# Single substitutions in a minibinder against an IS200/IS605 family transposase

The target is an IS200/IS605 family transposase from Weissella confusa, or possibly one domain of it: MLVIATYSRIHTIEPIKARSFVYSTTYHLVWTTKYRREVFTTDKLSQDMQDILLQTAQEKEIDIQGIEVMPDHIHVMASFSPRLSISLVMNYLKGIGSRRWGIMHPETKKILWNGSLFSHSYFVSTVGEMTKATVEKYIQDQKKK

The starting design is a 67-residue minibinder: MRRPDDDDDDDMLDLARFLLRALPGEDARIYRDESNPNGDIGFEMPTNPEGAPAFREALERWFAARR

In silico complex, binder last:
Amino acid sequence: MLVIATYSRIHTIEPIKARSFVYSTTYHLVWTTKYRREVFTTDKLSQDMQDILLQTAQEKEIDIQGIEVMPDHIHVMASFSPRLSISLVMNYLKGIGSRRWGIMHPETKKILWNGSLFSHSYFVSTVGEMTKATVEKYIQDQKKK
Amino acid sequence: MRRPDDDDDDDMLDLARFLLRALPGEDARIYRDESNPNGDIGFEMPTNPEGAPAFREALERWFAARR
Repeated sequence: MLVIATYSRIHTIEPIKARSFVYSTTYHLVWTTKYRREVFTTDKLSQDMQDILLQTAQEKEIDIQGIEVMPDHIHVMASFSPRLSISLVMNYLKGIGSRRWGIMHPETKKILWNGSLFSHSYFVSTVGEMTKATVEKYIQDQKKK
Repeated sequence: MRRPDDDDDDDMLDLARFLLRALPGEDARIYRDESNPNGDIGFEMPTNPEGAPAFREALERWFAARR
């Protein structure tokens, strides 16, 4: 159990030591535009979304280690404090990102039929241990519905 | 024209199944995010560092197949 959150109130000690032991898990986050519409079709549009996501991440203490904005989907490699759930991080990136995009690029509303920029779902991959049996059980449970 | 409101969740389930076949040495966890009234679906597939390039390649292959 990694309650690395032994963040008691500290007298400022070495920030480097505090930085080095907190969260080593890197997440590969992937999500798509609504209906896989091609929204980010130029280098400028792609860069503008990258900038929005980088700024949002900085504001929310999400460490983006890699980012790629494709025309209809986005890859982010990130790490963050265990106090942030993946769901909350996705809400920040997709929700704030979508709002700021709509302000910066209102002309893209037409290709979205005035709907949401991003789909509801997301895909996450983590570096870590998980067994094939766990996945197979989950899939079987989904099929029984 | 296709029904726009049904496709998103089915696409992510299809992606998860594709990745499980394309990356037989990788494990995954699939869960529903029940904290969201809209029922967002999270798909978690852990990869070790050695598997990261294969995961990325398989992911892009799936996206390309949709054209």

The site centres on the target strand from S121 to V127. Beside it lie strand residues H28, V30, T32, E68, H73 and H75, loops carrying K34 to R36 and S119 to H120, and helical residues I86, S87 and K94. The binder pairs its second strand with the target's central stretch and brings both helices against the adjoining surface.

Structures and outcomes alike are computed, so each verdict rests on a predicted interface rather than an experiment. Each round tests one substitution in the current lead, which at first is the starting design.

## Round 1: E60N

E60N is predicted to be harmless. In the binder's second helix, E60 hydrogen-bonds to target H73 and H75, whereas the shorter, neutral asparagine only grazes H75 in a shifted pose. These bonds appear dispensable, but removing them gains nothing, and the starting design remains the current lead.

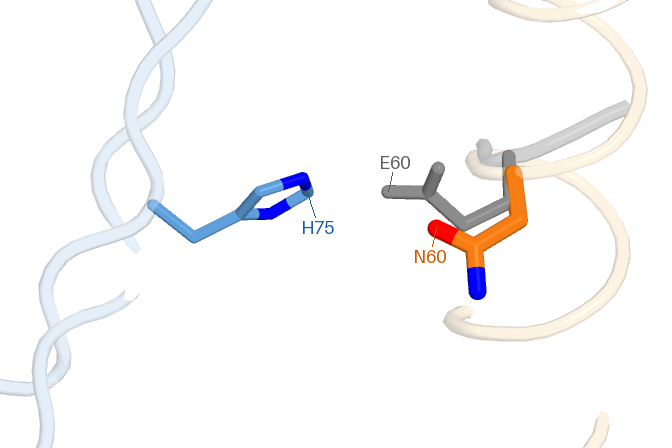
E60N beside target H75, with the old side chain in gray, the new one in orange and target residues in blue. Here and below, any dashes link polar atoms that lie close in one sampled model; the text goes by what most predictions agree on, which may be fewer bonds.

## Round 2: D27E

With D27E, predicted binding is essentially unchanged. Neither acid makes a lasting contact with the target from this binder loop, which may explain the tolerance. The pose moves and binder D8 stops packing against target K34, at no evident cost. D27 stays.

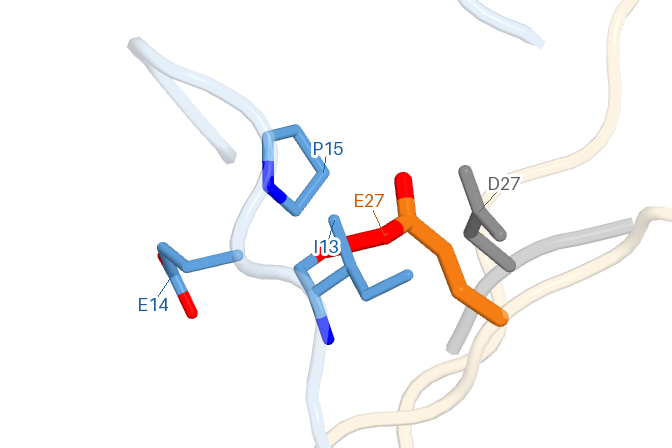
D27E with target I13, E14 and P15.

## Round 3: I41T

I41T comes out level in the prediction and is not adopted. This position in the binder's second strand bonds to target Y122 backbone to backbone, which threonine, also β-branched, does just as isoleucine does. As the pose shifts, binder M12 reaches target Y122, while binder P4 and E60 lose their hydrogen bonds to the target.

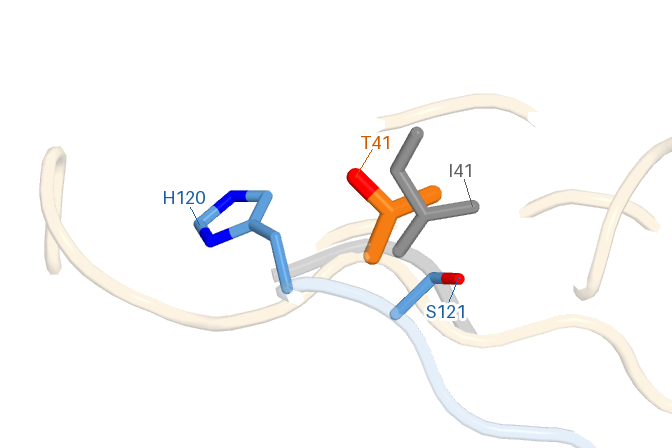
I41T with target H120 and S121.

## Round 4: D33G

By the model, D33G is about as likely to bind as the current lead. Glycine removes the hydrogen bond from this binder loop to target S87, and in the altered pose binder P4 also leaves target Y35. Such peripheral contacts seem to contribute little here. The current lead is unchanged.

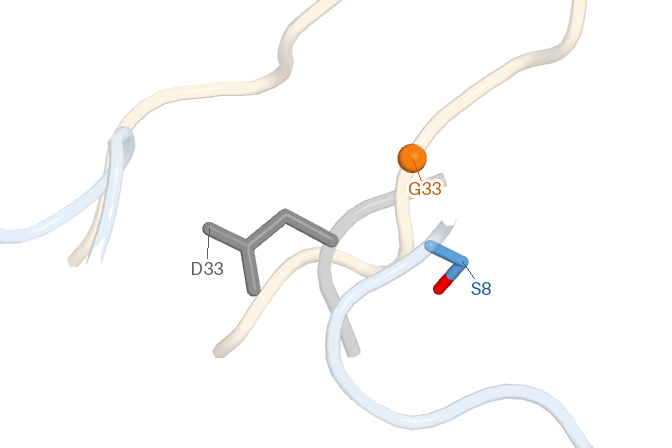
D33G with target S8.

## Round 5: A28P

The prediction is indifferent to A28P, and alanine is retained. Neither residue holds a steady target contact from the binder's first strand. Proline often disrupts strands, yet the modelled complex tolerates it, despite a shift that separates binder P4 from target Y35 and binder F55 from target F123.

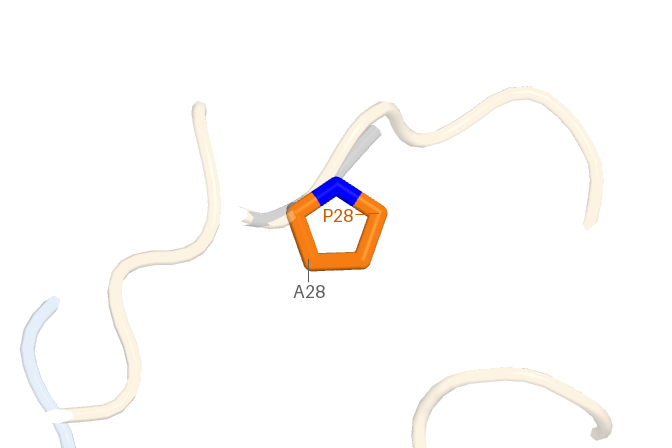
A28P, with no target residue near enough to be drawn.

## Round 6: F63S

F63S is predicted to bind worse and is rejected. From the binder's second helix, F63 lies against target V30, T32, R36 and H73, with a backbone hydrogen bond to R36. The serine variant cannot be placed reliably on the target. A small polar side chain presumably leaves bare the broad patch that the ring covers.

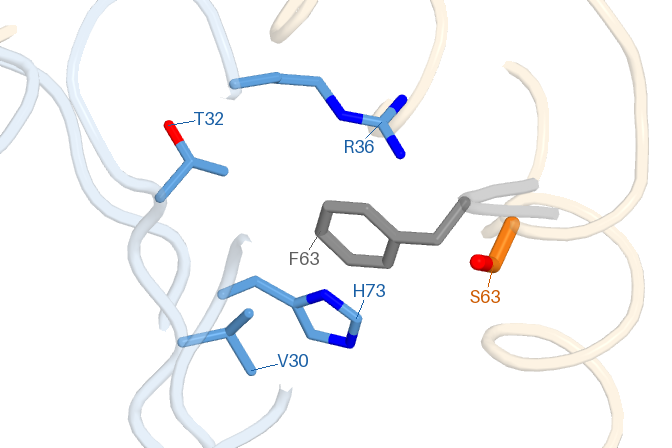
F63S with target V30, T32, R36 and H73.

## Round 7: L19N

L19N comes out behind in the prediction. L19, in the binder's first helix, rests on target F123, and with asparagine there is no trustworthy pose to inspect. An amide is a poor replacement for leucine against an aromatic ring and may also weaken the helix. Leucine stays.

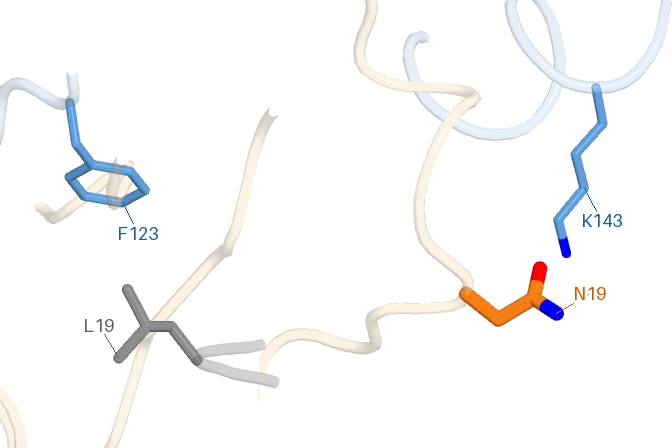
L19N with target F123 and K143.

## Round 8: G42V

G42V is predicted to bind far better and becomes the current lead. In the binder's second strand, glycine scarcely reaches target Y122, whereas valine packs against it. Binder D40 also gains packing and a hydrogen bond to the backbone of target S121, and binder M12 meets target S119. Valine probably serves two purposes, supplying a hydrophobic partner for the tyrosine and steadying the pairing strand at a flexible point.

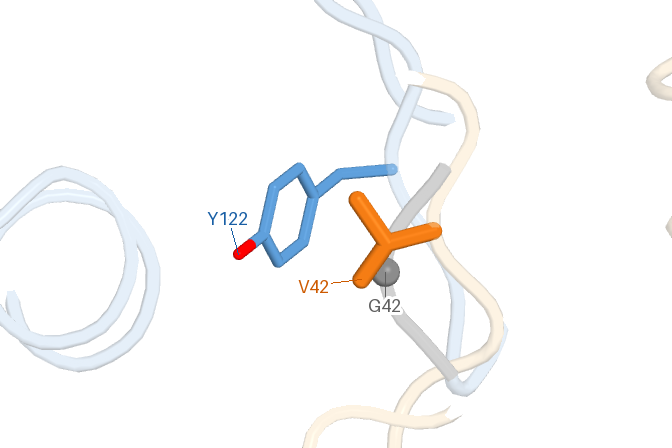
G42V beside target Y122.

## Round 9: T47I

By the model, T47I is much less likely to bind, so it is discarded. Binder T47, at the end of the second strand, packs against target T126 and V127 and bonds to the T126 backbone through both main chain and side chain. Isoleucine, in a displaced pose, only packs against target S125. Binder D5 and D8 also lose hydrogen bonds to target Y35 and S119, respectively. Exchanging a hydroxyl for hydrocarbon bulk seems to unfasten this end of the strand pair.

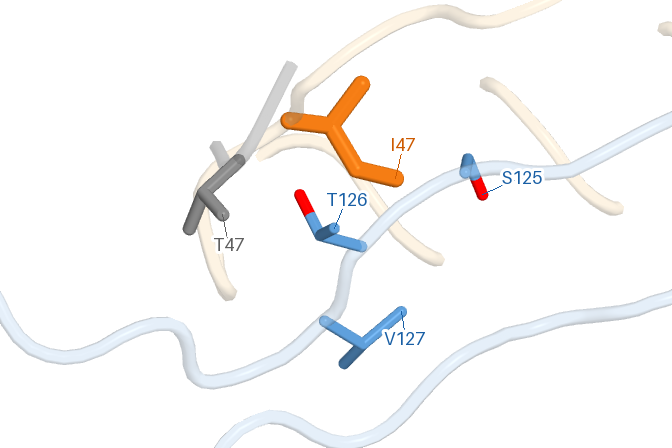
T47I with target S125, T126 and V127.

## Round 10: L15M

L15M is predicted to be very harmful. Both side chains reach target F123 from the binder's first helix, although the variant loses the packing of binder M12 on target S119 and of binder F55 on target V124. These modest differences do not account for so large an effect. Flexible methionine may fit the space less snugly than branched leucine, which is kept.

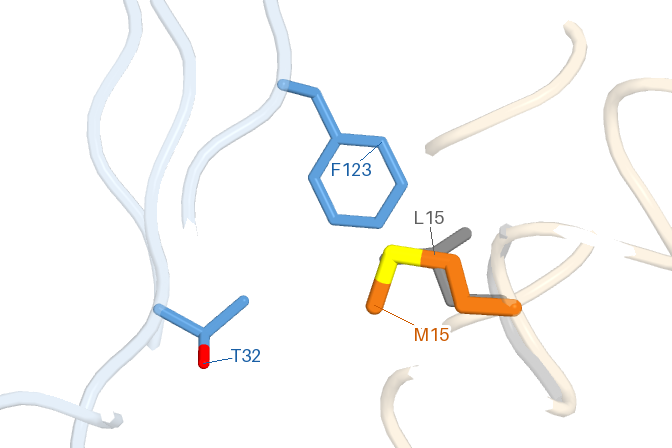
L15M with target T32 and F123.

## Round 11: P46V

P46V comes out ahead in the prediction and joins G42V in the current lead. Proline and valine alike only brush target T126 from the binder's second strand. Binder A52 gains packing on target V127, while binder T47 loses it, and binder E44 and R67 lose contacts with target V124 and E38, respectively. The contacts do not readily explain the gain. Valine's preference for strand geometry may support the backbone pairing on either side.

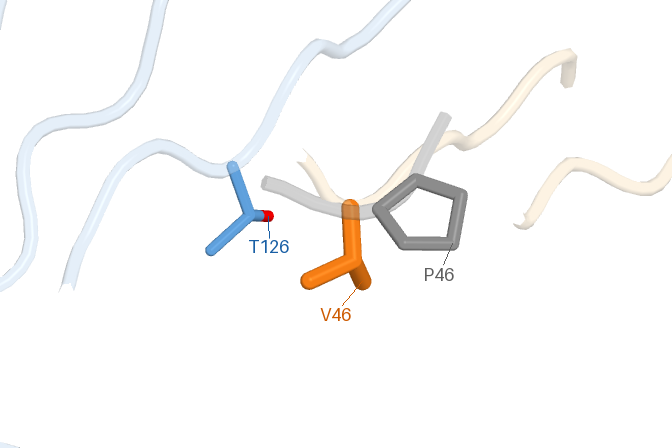
P46V beside target T126.

## Round 12: F55L

F55L falls far behind in the prediction and is not carried forward. In the binder's second helix, F55 spans target H28, V30, F123, V124 and S125, of which leucine retains only F123. The pose shifts, and although some contacts form elsewhere, binder D5 and D8 lose their links to target K34 and Y35, respectively. Hydrophobicity alone appears insufficient without the ring's breadth.

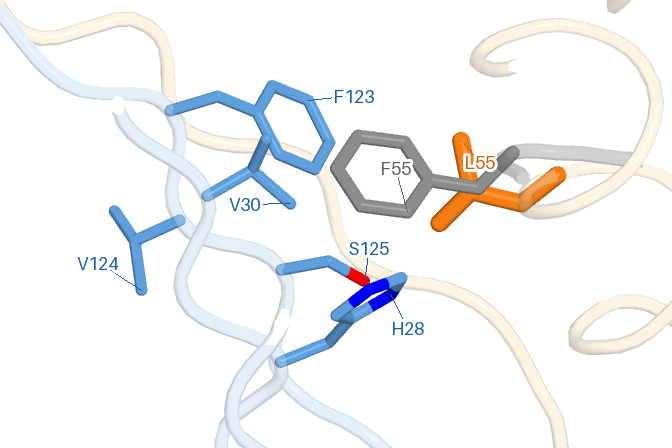
F55L with target H28, V30, F123, V124 and S125.

## Round 13: N48V

N48V is predicted to be harmless, with no advantage that would displace the current lead. Asparagine in this binder loop makes only glancing contact with target V127, and valine makes none consistently. The added hydrophobic surface apparently finds no partner.

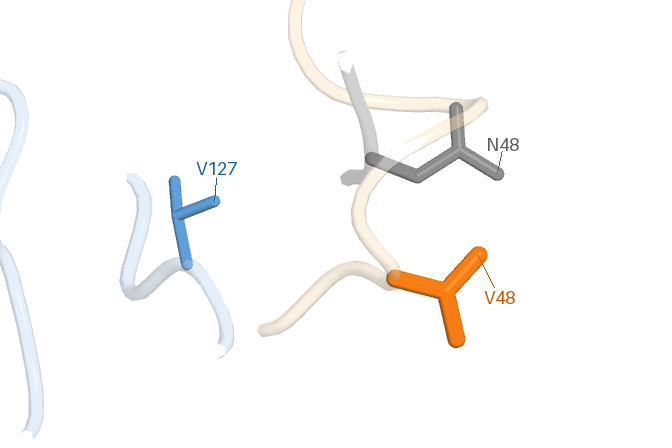
N48V near target V127.

## Round 14: D40E

D40E is predicted to bind far worse. From the loop before the binder's second strand, D40 forms a salt bridge with target K94, bonds to the target S121 backbone and packs against H120, S121 and Y122. Glutamate keeps only the H120 packing, and binder I41 trades its backbone pairing with target H120 for a bond to S121. Since the charge is the same, the extra methylene probably misplaces the carboxylate. Aspartate is retained.

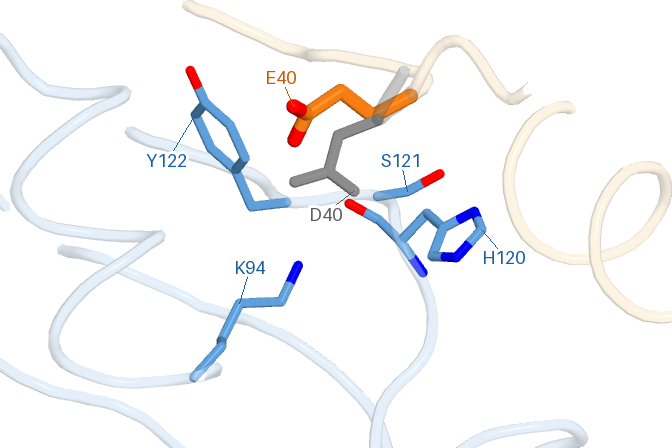
D40E with target K94, H120, S121 and Y122.

## Round 15: M12S

M12S leaves predicted binding about where it was. In the binder's first helix, M12 packs against target T32, S119, S121 and F123, whereas serine hydrogen-bonds to S119 and S121. These new bonds may offset the lost packing, even as binder D5 and D8 give up polar contacts with the target loops. The current lead keeps methionine.

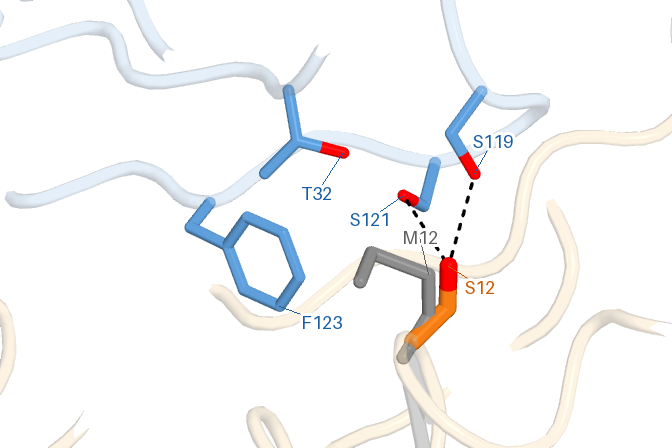
M12S with target T32, S119, S121 and F123.

## Round 16: M12I

The model makes M12I less likely to bind, and it is set aside. Isoleucine preserves packing on target S121 and F123 but not on T32 or S119. Smaller size alone cannot be the cause, given the result with serine. More plausibly, isoleucine has neither methionine's reach nor serine's hydroxyl with which to compensate, and its β-branching suits a helix less well than methionine does.

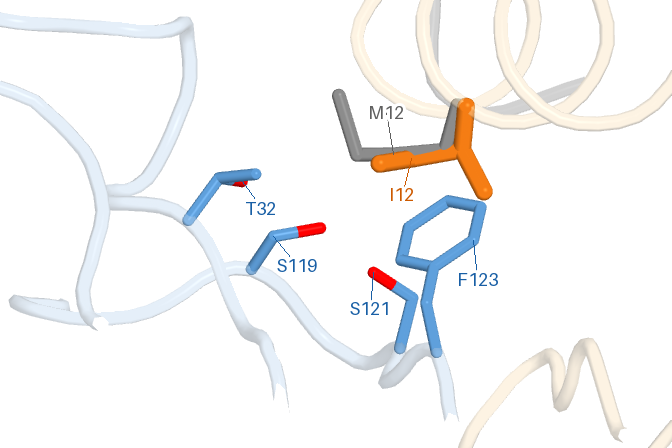
M12I with target T32, S119, S121 and F123.

## Round 17: E44Q

E44Q makes no appreciable difference to the prediction and is not adopted. In the binder's second strand, glutamate merely skims target I86 and V124, and glutamine does likewise while also brushing T126. The charge therefore seems unimportant. Binder D40 loses its bond to the target S121 backbone without evident penalty.

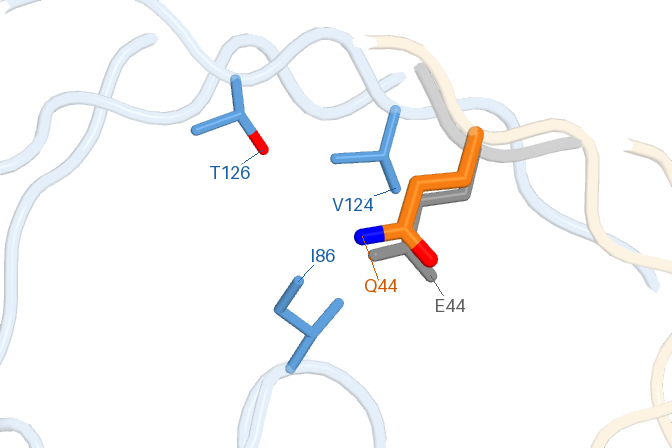
E44Q with target I86, V124 and T126.

## Round 18: A16E

A16E is predicted to be strongly harmful, so alanine stays. A16, in the binder's first helix, has only marginal contact with target F123, yet the glutamate variant yields no dependable pose. Lying between binder L15 and L19, the position probably has little room for a long, charged side chain beside the target's ring.

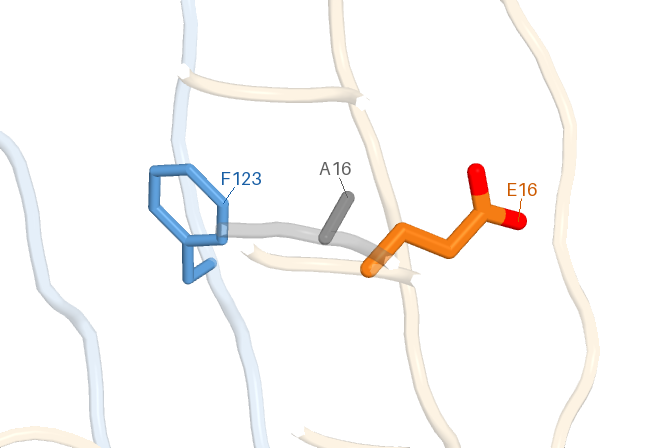
A16E beside target F123.

## Round 19: N38L

N38L comes out well behind in the prediction and is rejected. Asparagine in this binder loop packs against target H120, whereas leucine meets target N91 and K94 in a changed pose. Some contacts appear elsewhere, but binder D8 and M12 both lose target S119, and M12 also leaves target T32. Leucine may draw the loop toward the target helix at the expense of the original fit.

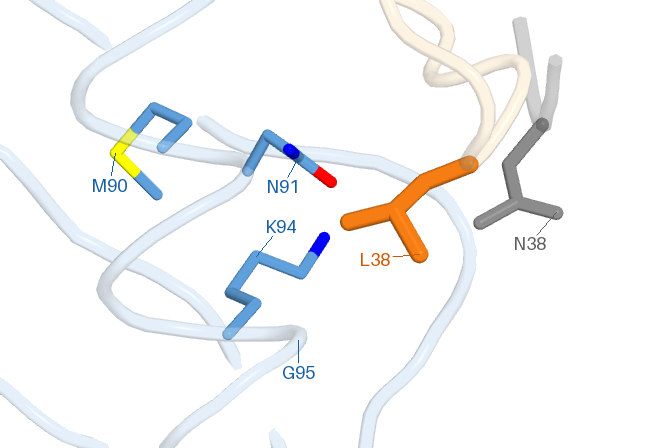
N38L with target M90, N91, K94 and G95.

## The resulting design

The best design overall is G42V/P46V, which has a confidently modelled interface and is predicted to bind far better than the start: MRRPDDDDDDDMLDLARFLLRALPGEDARIYRDESNPNGDIVFEMVTNPEGAPAFREALERWFAARR

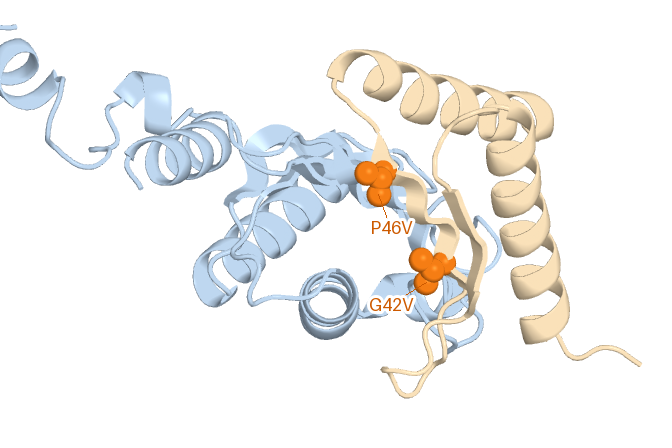
The final complex, with the target in pale blue, the binder in pale orange and the G42V/P46V side chains as orange spheres.

## What the target asks of a binder

The predictions favor a regular binder strand paired with target H120 to T126 through the backbones of binder positions 41, 43, 45 and 47. Both improvements place valine in this strand, replacing glycine at 42, where it packs on target Y122, and proline at 46. Threonine is favored over isoleucine at 47. Ahead of the strand, short polar side chains are preferred: aspartate at 40, facing target K94 and S121, and asparagine at 38, against target H120.

From the helices, the predictions favor closely fitted hydrophobic side chains. Binder L15 and L19 rest on target F123, with a small alanine at 16, while binder F55 and F63 cover the surface running from target S125 across H28 and V30 to T32 and H73. Binder position 12 accepts methionine for packing or serine for hydrogen bonding, but fares worse with isoleucine. The substitutions tested at binder positions 27, 28, 33, 41, 44, 48 and 60 matter little.

By the model, the changes to avoid are shrinking the aromatic residues at 55 and 63, placing polar or charged groups at 16 and 19 beside target F123, and making 38 or 47 hydrophobic. Even conservative exchanges such as L15M and D40E carry large predicted costs, suggesting that this site depends on side-chain length and shape as well as chemical class.